Mutating a minibinder against an archaeal Roadblock/LAMTOR2 protein

The binder covers a largely hydrophobic surface of its target, an archaeal Roadblock/LAMTOR2 domain-containing protein. There, the target's first helix lies beside a set of strands, bordered by loops with polar and charged side chains.

Target sequence: MISQKQFEETLKSLESHPGVRGVIITSNDGLPISSTQNLSMEMRENVSALVASLVGRAKAVVTELNEGELNFFTLDTSNGEILVAPENDYVLIVLREKS

Starting binder, 94 residues: NKEEEEEEEEEERSYKEILLYILGFRLVLKLAKENKASKKNAYIMITIVFQVIAMGPKVTDEDLKEARKALKENLGEDLADKVMDIIEEVLAAN

Predicted structure:
């Protein structure tokens, strides 16, 4: 049986990549399901809620423009990147620092 | 500058590896939906795929046999075979 602890350790491998500041898997409702332990509870909740809201808007744009399905997007910021991959009821979020 | 070139190559390779996790995540969840997999089974599928991606170029045939065995034991043969196809697709994209 694969445990939640084994799953969290798997997210840690993704976090170990250069520049990655954190990894979160959240629901479409903005509730964090799992994240790397280096993120505070407040950060996990805020990122999850804000990104889930943005995903909902982005999906609406894609649908209204008849562009198919939303696969993936990034937010390129002065601090780095936020990689967002929504699929079904889940969203994978990767926070990277500017390289 | 050789050190700067090596650093840029490692960062590019690292970024490509992050994209493999994203690809695996999306492919697994699409498969889970198509097969009406439980949340528990979707969790298992993501975990094993990420574990294989984390092995990177060091993944061996024995590692893949162990991944297939774990998938079969938790998901049954049919779904396990489909997840192994995703693993092969992700590894080929590397």
């Amino acid at each position: 049986m694969i445990s939640q602890k084994q799953f969290e350790e798997t997210l840690k491998s993704l976090e170990s990549h250069p520049g990655v500041r954190g990894v979160i898997i959240t629901s479409n409702d903005g509730l964090p399901i799992s994240s790397t332990q280096n993120l505070s509870m407040e950060m996990r909740e805020n990122v999850s809620a804000l990104v889930a809201s943005l995903v909902g808007r982005a999906k609406a744009v894609v649908t209204e423009l008849n562009e198919g399905e939303l696969n993936f997007f990034t937010l390129d910021t002065s601090n780095g990147e936020i990689l967002v991959a929504p699929e079904n009821d889940y969203v994978l979020i990767v926070l990277r620092e500017k390289s | 500058n050789k050190e700067e070139e090596e650093e840029e190559e490692e960062e590019e390779r690292s970024y490509k590896e992050i994209l493999l996790y994203i690809l695996g995540f999306r492919l697994v969840l699409k498969l889970a939906k198509e097969n009406k997999a439980s949340k528990k089974n979707a969790y298992i599928m993501i975990t094993i795929v990420f574990q294989v991606i984390a092995m990177g170029p060091k993944v061996t045939d024995e590692d893949l046999k162990e991944a297939r065995k774990a998938l079969k034991e938790n998901l049954g043969e049919d779904l396990a075979d489909k997840v192994m196809d995703i693993i092969e697709e992700v590894l080929a994209a590397n």

All structures and effects described here come from computational predictions of the interface, not from measurements. Each mutant is built on and compared with the reference, the best design so far. Mutations are always in the binder.

1. Q: Binder Ile18 touches target Leu14, His17 and Val20, while Arg26 hydrogen-bonds to target Asn71 and forms a salt bridge with Glu87. What do I18S and R26K do?

A: They are predicted to weaken binding. Lys26 keeps the salt bridge, while Ser18 trades its packing for a hydrogen bond to target Arg96. Lost hydrophobic contact may be the cost, though neither mutation is isolated.

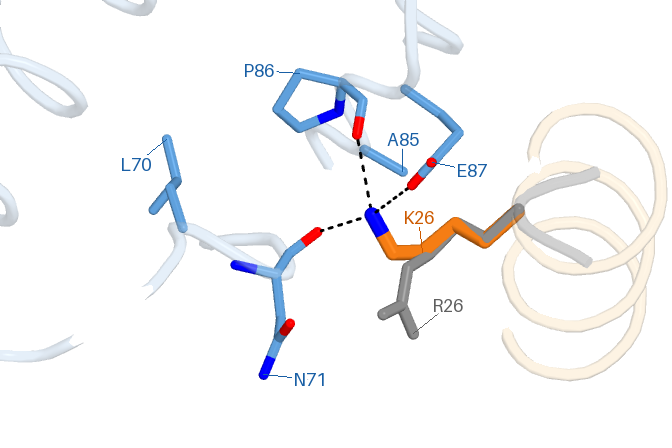
R26K, with the old side chain gray, the new one orange, and target residues including Asn71 and Glu87 blue. Here and below, any dashes link polar atoms that lie close in one sampled model; the text goes by what most predictions agree on, which may be fewer bonds.

2. Q: What if R26E alone reverses the charge facing target Asn71 and Glu87?

A: Binding is predicted to weaken. Glu26 still touches Asn71, but the hydrogen bonds go, and neither it nor binder Lys30 pairs with Glu87. An acid probably suits this acidic neighbor poorly.

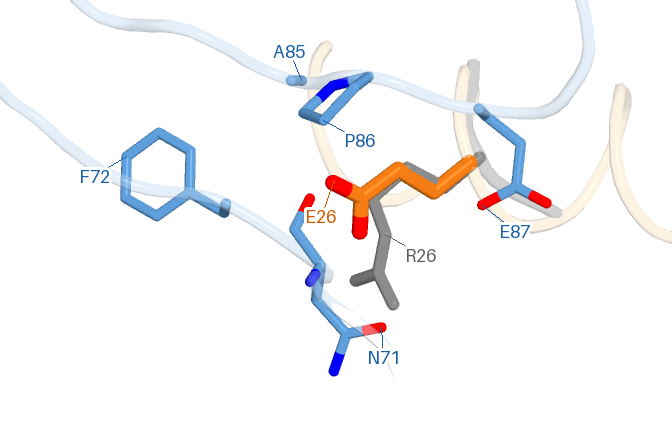
R26E beside target Asn71, Ala85 and Glu87.

3. Q: Binder Glu17 hydrogen-bonds to target His17, and Arg26 holds target Asn71 and Glu87. How do E17K and R26V fare?

A: The pair is predicted to weaken binding greatly. Lys17 rests against His17 without the hydrogen bond, and Val26 only grazes arginine's former partners. Losing polar links at both sites plausibly adds up.

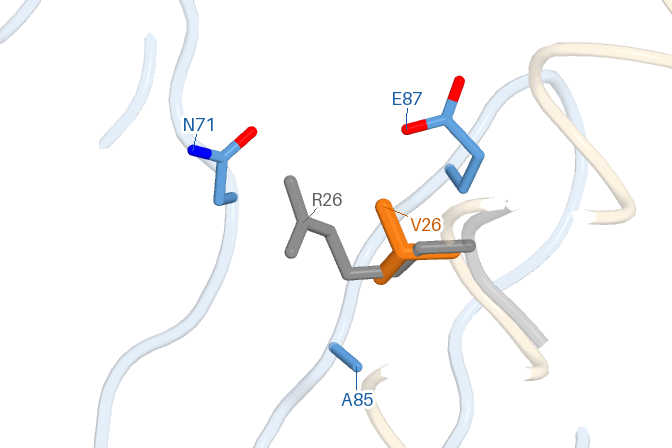
R26V with target Asn71, Ala85 and Glu87.

4. Q: Binder Tyr21 contacts target Ser13, Leu14 and His17, and Lys33 touches target Asn88. What follows from Y21L and K33L?

A: Much weaker binding is predicted. The binder cannot be placed reliably on the target, so no contacts are available to explain the loss.

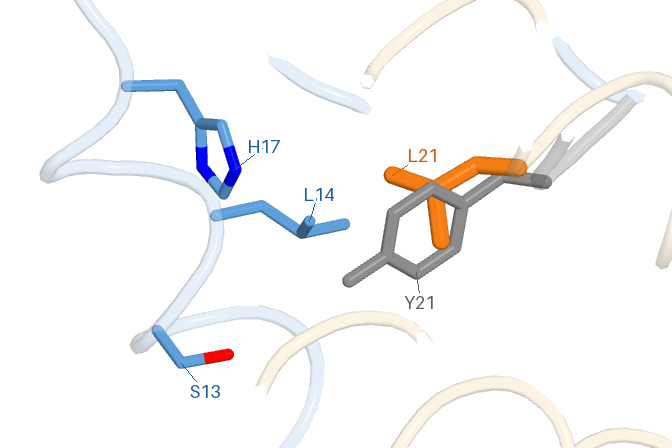
Y21L near target Ser13, Leu14 and His17.

5. Q: Binder Phe25 lies on the target strand carrying Tyr90, Val91 and Leu92. What does F25V do?

A: This mutation is predicted to weaken binding sharply. Of those residues, Val25 reaches only Leu92, suggesting that a small hydrophobic side chain cannot cover the strand as the ring does.

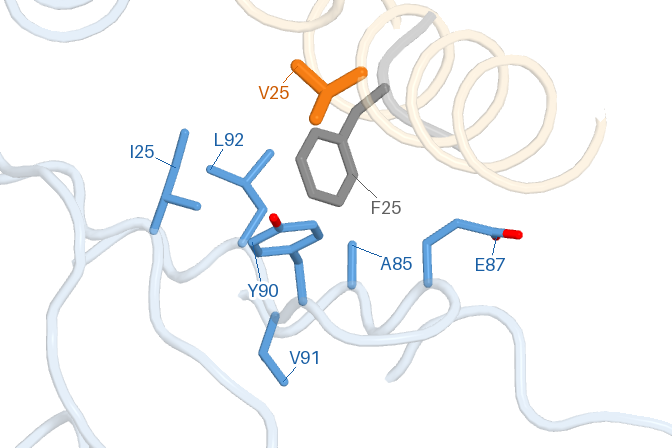
F25V beside target Tyr90, Val91 and Leu92.

6. Q: What if F25S changes that same ring, while T47V replaces a threonine touching target Ile2 and Phe7?

A: Predicted binding weakens greatly, and no dependable bound arrangement emerges. Removing the ring is a likely cause, given F25V, but T47V may contribute.

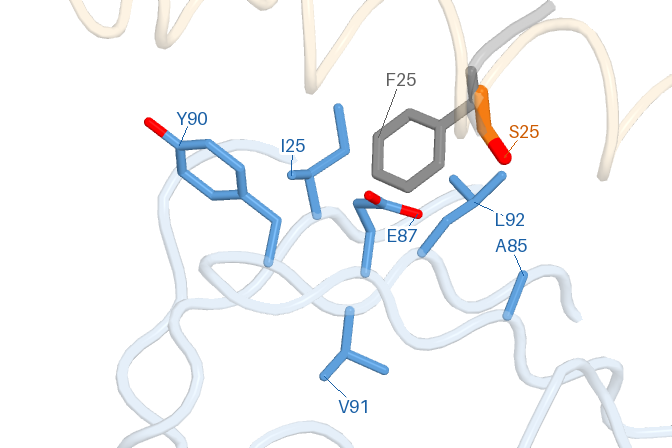
F25S near target Tyr90, Val91 and Leu92.

7. Q: Binder Phe25 covers the target strand, Lys39 skims target Tyr90, and Tyr43 touches target Phe7. What about F25I, K39I and Y43Q together?

A: They are predicted to weaken binding. Ile25 retains only target Leu92, while Ile39 reaches target Leu31 and Pro32, and Gln43 hydrogen-bonds to target Gln4. These additions may partly offset the missing ring.

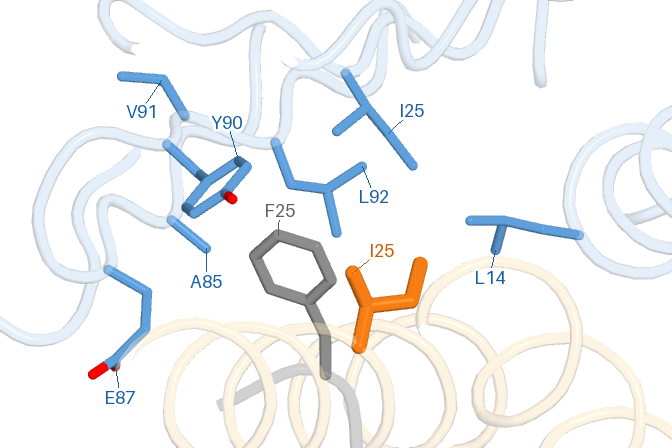
F25I with target Tyr90, Val91 and Leu92.

8. Q: Binder Ile18 sits among target Leu14, His17 and Val20. How does I18M compare?

A: The prediction is weaker binding. Met18 keeps those neighbors and adds target Val94, so the contacts do not explain the result. The more rigid, branched isoleucine may simply fit better.

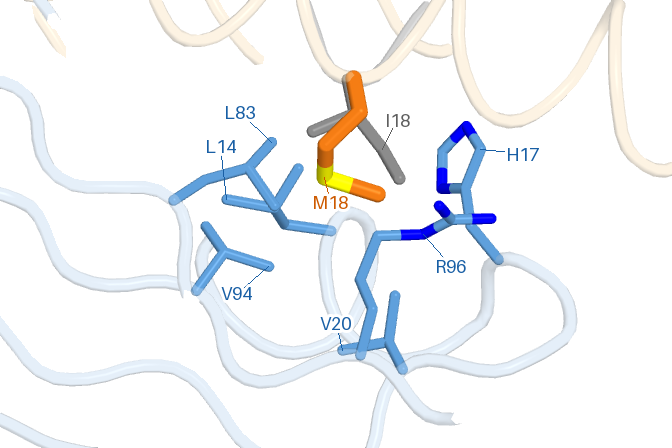
I18M among target Leu14, His17, Val20 and Val94.

9. Q: Tyr43, on the binder's second helix, leans on target Phe7. What does Y43I do?

A: It is predicted to strengthen binding, and this mutant becomes the reference. Ile43 still meets Phe7, and binder Gln51 now touches target Thr10. Perhaps the smaller side chain lets the helices settle together more comfortably.

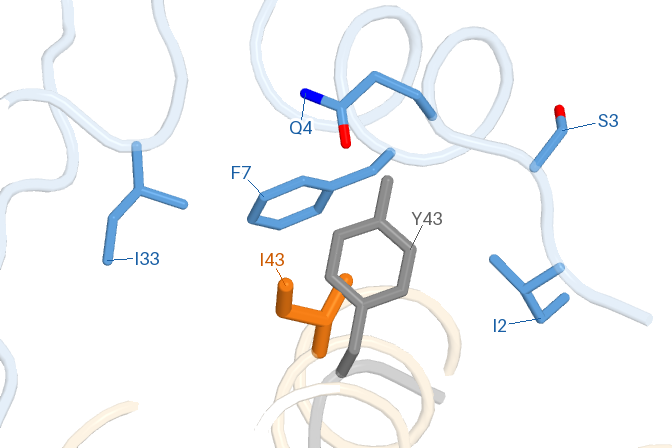
Y43I near target Ile2, Gln4 and Phe7.

10. Q: Binder Glu11 hydrogen-bonds to target Ser99, Ile22 touches target Phe72, Leu83 and Ala85, and Lys40 meets target Met1. What comes of E11S, I22M and K40Q?

A: Predicted binding is about the same, so the reference stays. Met22 extends to target Val84, Leu92 and Val94, Ser11 switches to target Arg96, and Gln40 leaves Met1. Gains and losses may cancel.

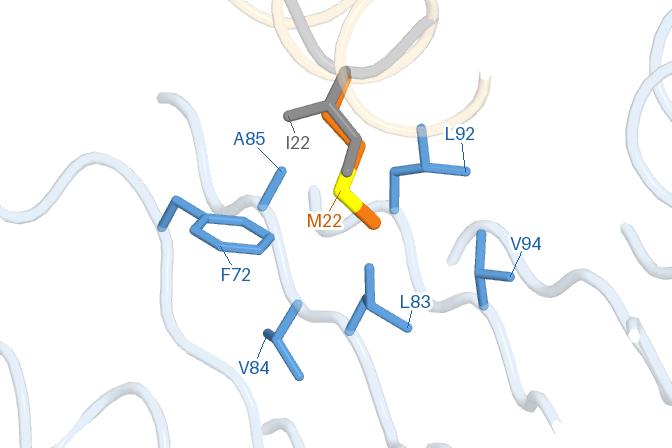
I22M with target Phe72, Leu83, Leu92 and Val94.

11. Q: Binder Glu4 has no lasting target contact, while Glu17 hydrogen-bonds to target His17. How do E4I and E17L fare?

A: They leave predicted binding essentially unchanged and are not kept. Ile4 finds no steady partner, and Leu17 lies against His17, suggesting that the hydrogen bond is dispensable.

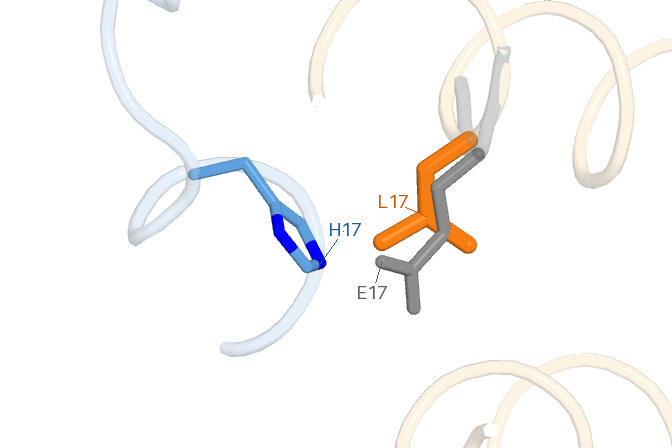
E17L beside target His17.

12. Q: Binder Ile22 touches target Phe72, Leu83 and Ala85, Ile46 meets target Phe7, and Asp61 has no stable target partner. What do I22M, I46L and D61E do?

A: Together they are predicted to strengthen binding, and all enter the reference. Met22 adds target Leu92 and Val94, Leu46 stays on Phe7, and Glu61 remains unengaged. Methionine's reach may help, but it brought no net gain in mutant 10 and cannot take sole credit.

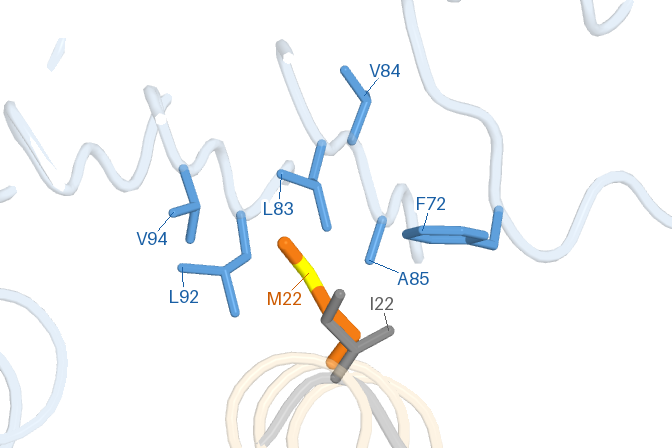
I22M among target Phe72, Leu83, Ala85, Leu92 and Val94.

13. Q: Binder Tyr15 rests on target Leu83 and Arg96, and Glu17 bonds to target His17. What happens with Y15R and E17L?

A: Binding is predicted to strengthen, and both are carried forward. Arg15 forms a salt bridge with target Glu81, despite the nearby positive charge of Arg96, and Leu17 touches target Leu14 and His17. The salt bridge is a plausible cause, since mutant 11 included E17L and changed little, though on a different reference.

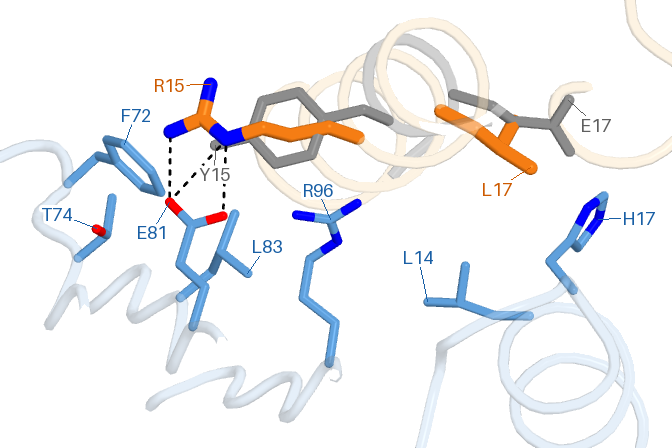
Y15R and E17L with target Leu14, His17, Glu81 and Arg96.

14. Q: Binder Met22 spans a hydrophobic patch that includes target Phe72, Leu83, Leu92 and Val94. How does M22F compare?

A: It is predicted to weaken binding. Phe22 touches the same residues, but binder Arg26 loses its hydrogen bond to target Asn71, and binder Ile18 leaves Leu83. The stiff ring may displace its neighbors.

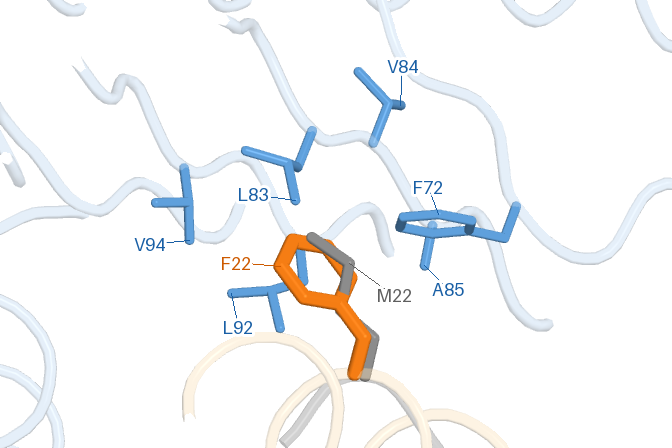
M22F among target Phe72, Leu83, Leu92 and Val94.

15. Q: Binder Arg15 pairs with target Glu81, and Lys33 touches target Asn88. What do R15P and K33Q bring?

A: A large weakening of binding is predicted. Gln33 gains a hydrogen bond to Asn88, but Pro15 makes no steady contact, and binder Glu11 loses hydrogen bonds to target Arg96 and Ser99. Besides removing the salt bridge, proline probably distorts the helix.

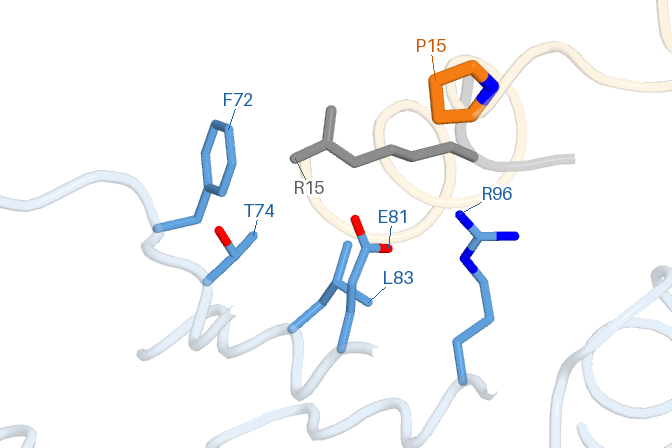
R15P near target Glu81, Leu83 and Arg96.

16. Q: Binder Leu17 touches target Leu14 and His17, while Lys36 and Ala70 make no consistent target contact. What about L17I, K36N and A70V?

A: Little change in binding is predicted, and the reference stands. Ile17 keeps only His17, Asn36 stays unengaged, and Val70 reaches target Ile2, possibly balancing the lost contact.

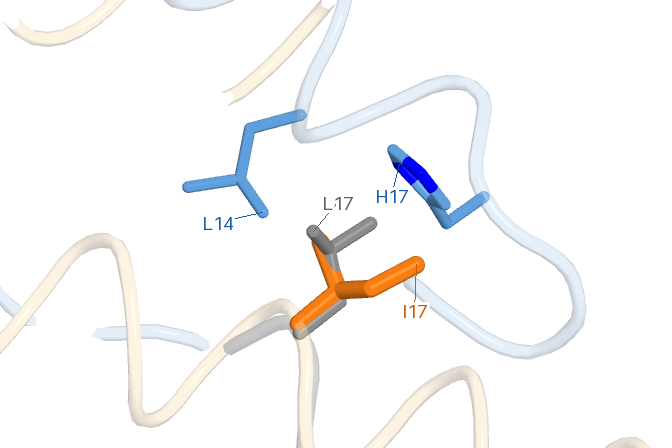
L17I beside target Leu14 and His17.

17. Q: Binder Phe50 lies against Phe7, Thr10 and Leu11 of the target helix. What does F50I do?

A: It is predicted to weaken binding severely. Ile50 holds only Thr10, so the ring's length and broad face appear necessary to reach the hydrophobic residues.

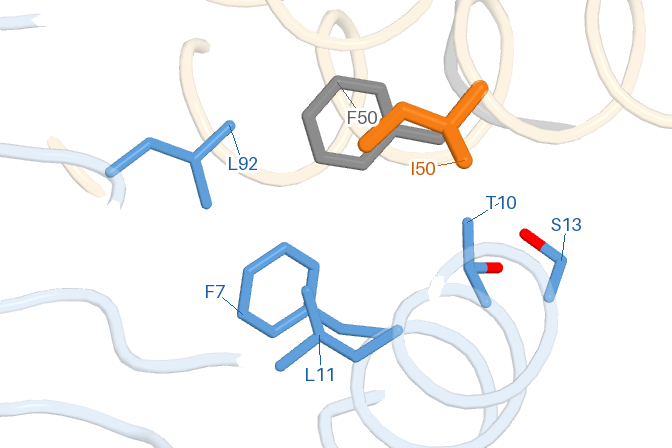
F50I with target Phe7, Thr10 and Leu11.

18. Q: Binder Phe50 covers that helix, Gln51 brushes target Thr10, and Glu73 has no regular target contact. What if F50I comes with Q51R and E73Y?

A: Again, binding is predicted to weaken greatly. Arg51 hydrogen-bonds to Thr10, Tyr73 finds no partner, and Ile50 touches only Thr10. The polar link apparently cannot replace the ring's packing.

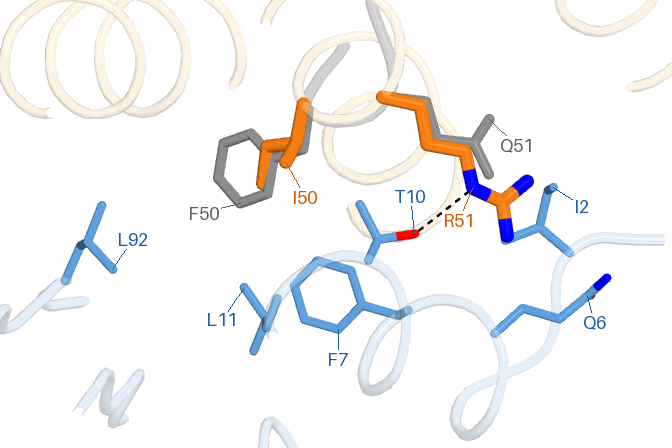
F50I and Q51R near target Phe7, Thr10 and Leu11.

19. Q: Binder Leu17 touches target Leu14 and His17; Leu29 contacts target Glu87, Asn88 and Tyr90; and Thr47 meets target Ile2, Gln6 and Phe7. How do L17Y, L29E and T47L fare?

A: The combination is predicted to weaken binding substantially. Tyr17 keeps only His17, Glu29 keeps only the like-charged Glu87, and Leu47 shifts to target Thr10. Charge repulsion and crowding are both plausible, but their shares cannot be separated.

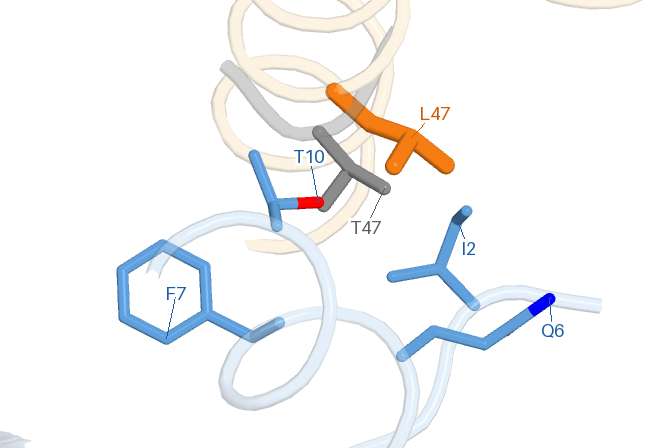
T47L near target Ile2, Gln6, Phe7 and Thr10.

The best design overall is mutant 13, which carries Y15R, E17L, I22M, Y43I, I46L and D61E. It is predicted to bind far more strongly than the starting binder, and its interface is modelled with confidence.

Final sequence: NKEEEEEEEEEERSRKLILLYMLGFRLVLKLAKENKASKKNAIIMLTIVFQVIAMGPKVTEEDLKEARKALKENLGEDLADKVMDIIEEVLAAN

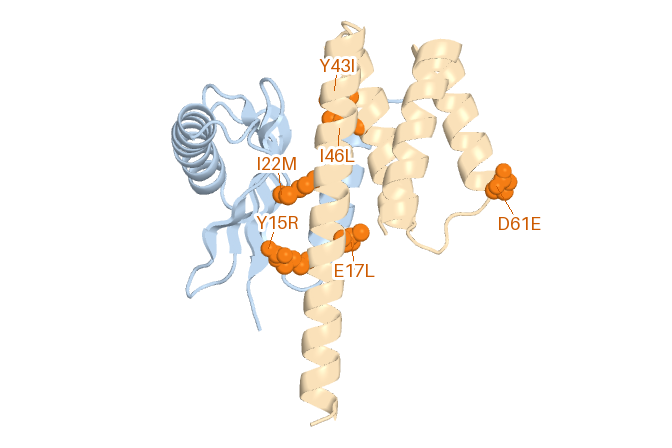
The final complex, with the target pale blue, the binder pale orange, and side chains that differ from the start as orange spheres.

For this target, the predictions favor a hydrophobic binder face anchored by aromatic rings: Phe25 over target Tyr90, Val91 and Leu92, and Phe50 against target Phe7, Thr10 and Leu11. Elsewhere, fit seems to matter more than size. Isoleucine is preferred to methionine at binder position 18 and to tyrosine at 43, while flexible methionine is preferred to phenylalanine at 22.

At the edges, the predictions favor positive side chains opposite the target's acids, with binder Arg26 at Glu87 and, less cleanly isolated, Arg15 at Glu81. Binder position 17 appears to tolerate glutamate, leucine or isoleucine.

The changes to avoid are shrinking either aromatic anchor, placing an acid near target Glu87 and, probably, putting proline in the binder's first helix. Binder Tyr21, Leu29 and Thr47 also seem worth keeping, although they were changed only alongside other mutations.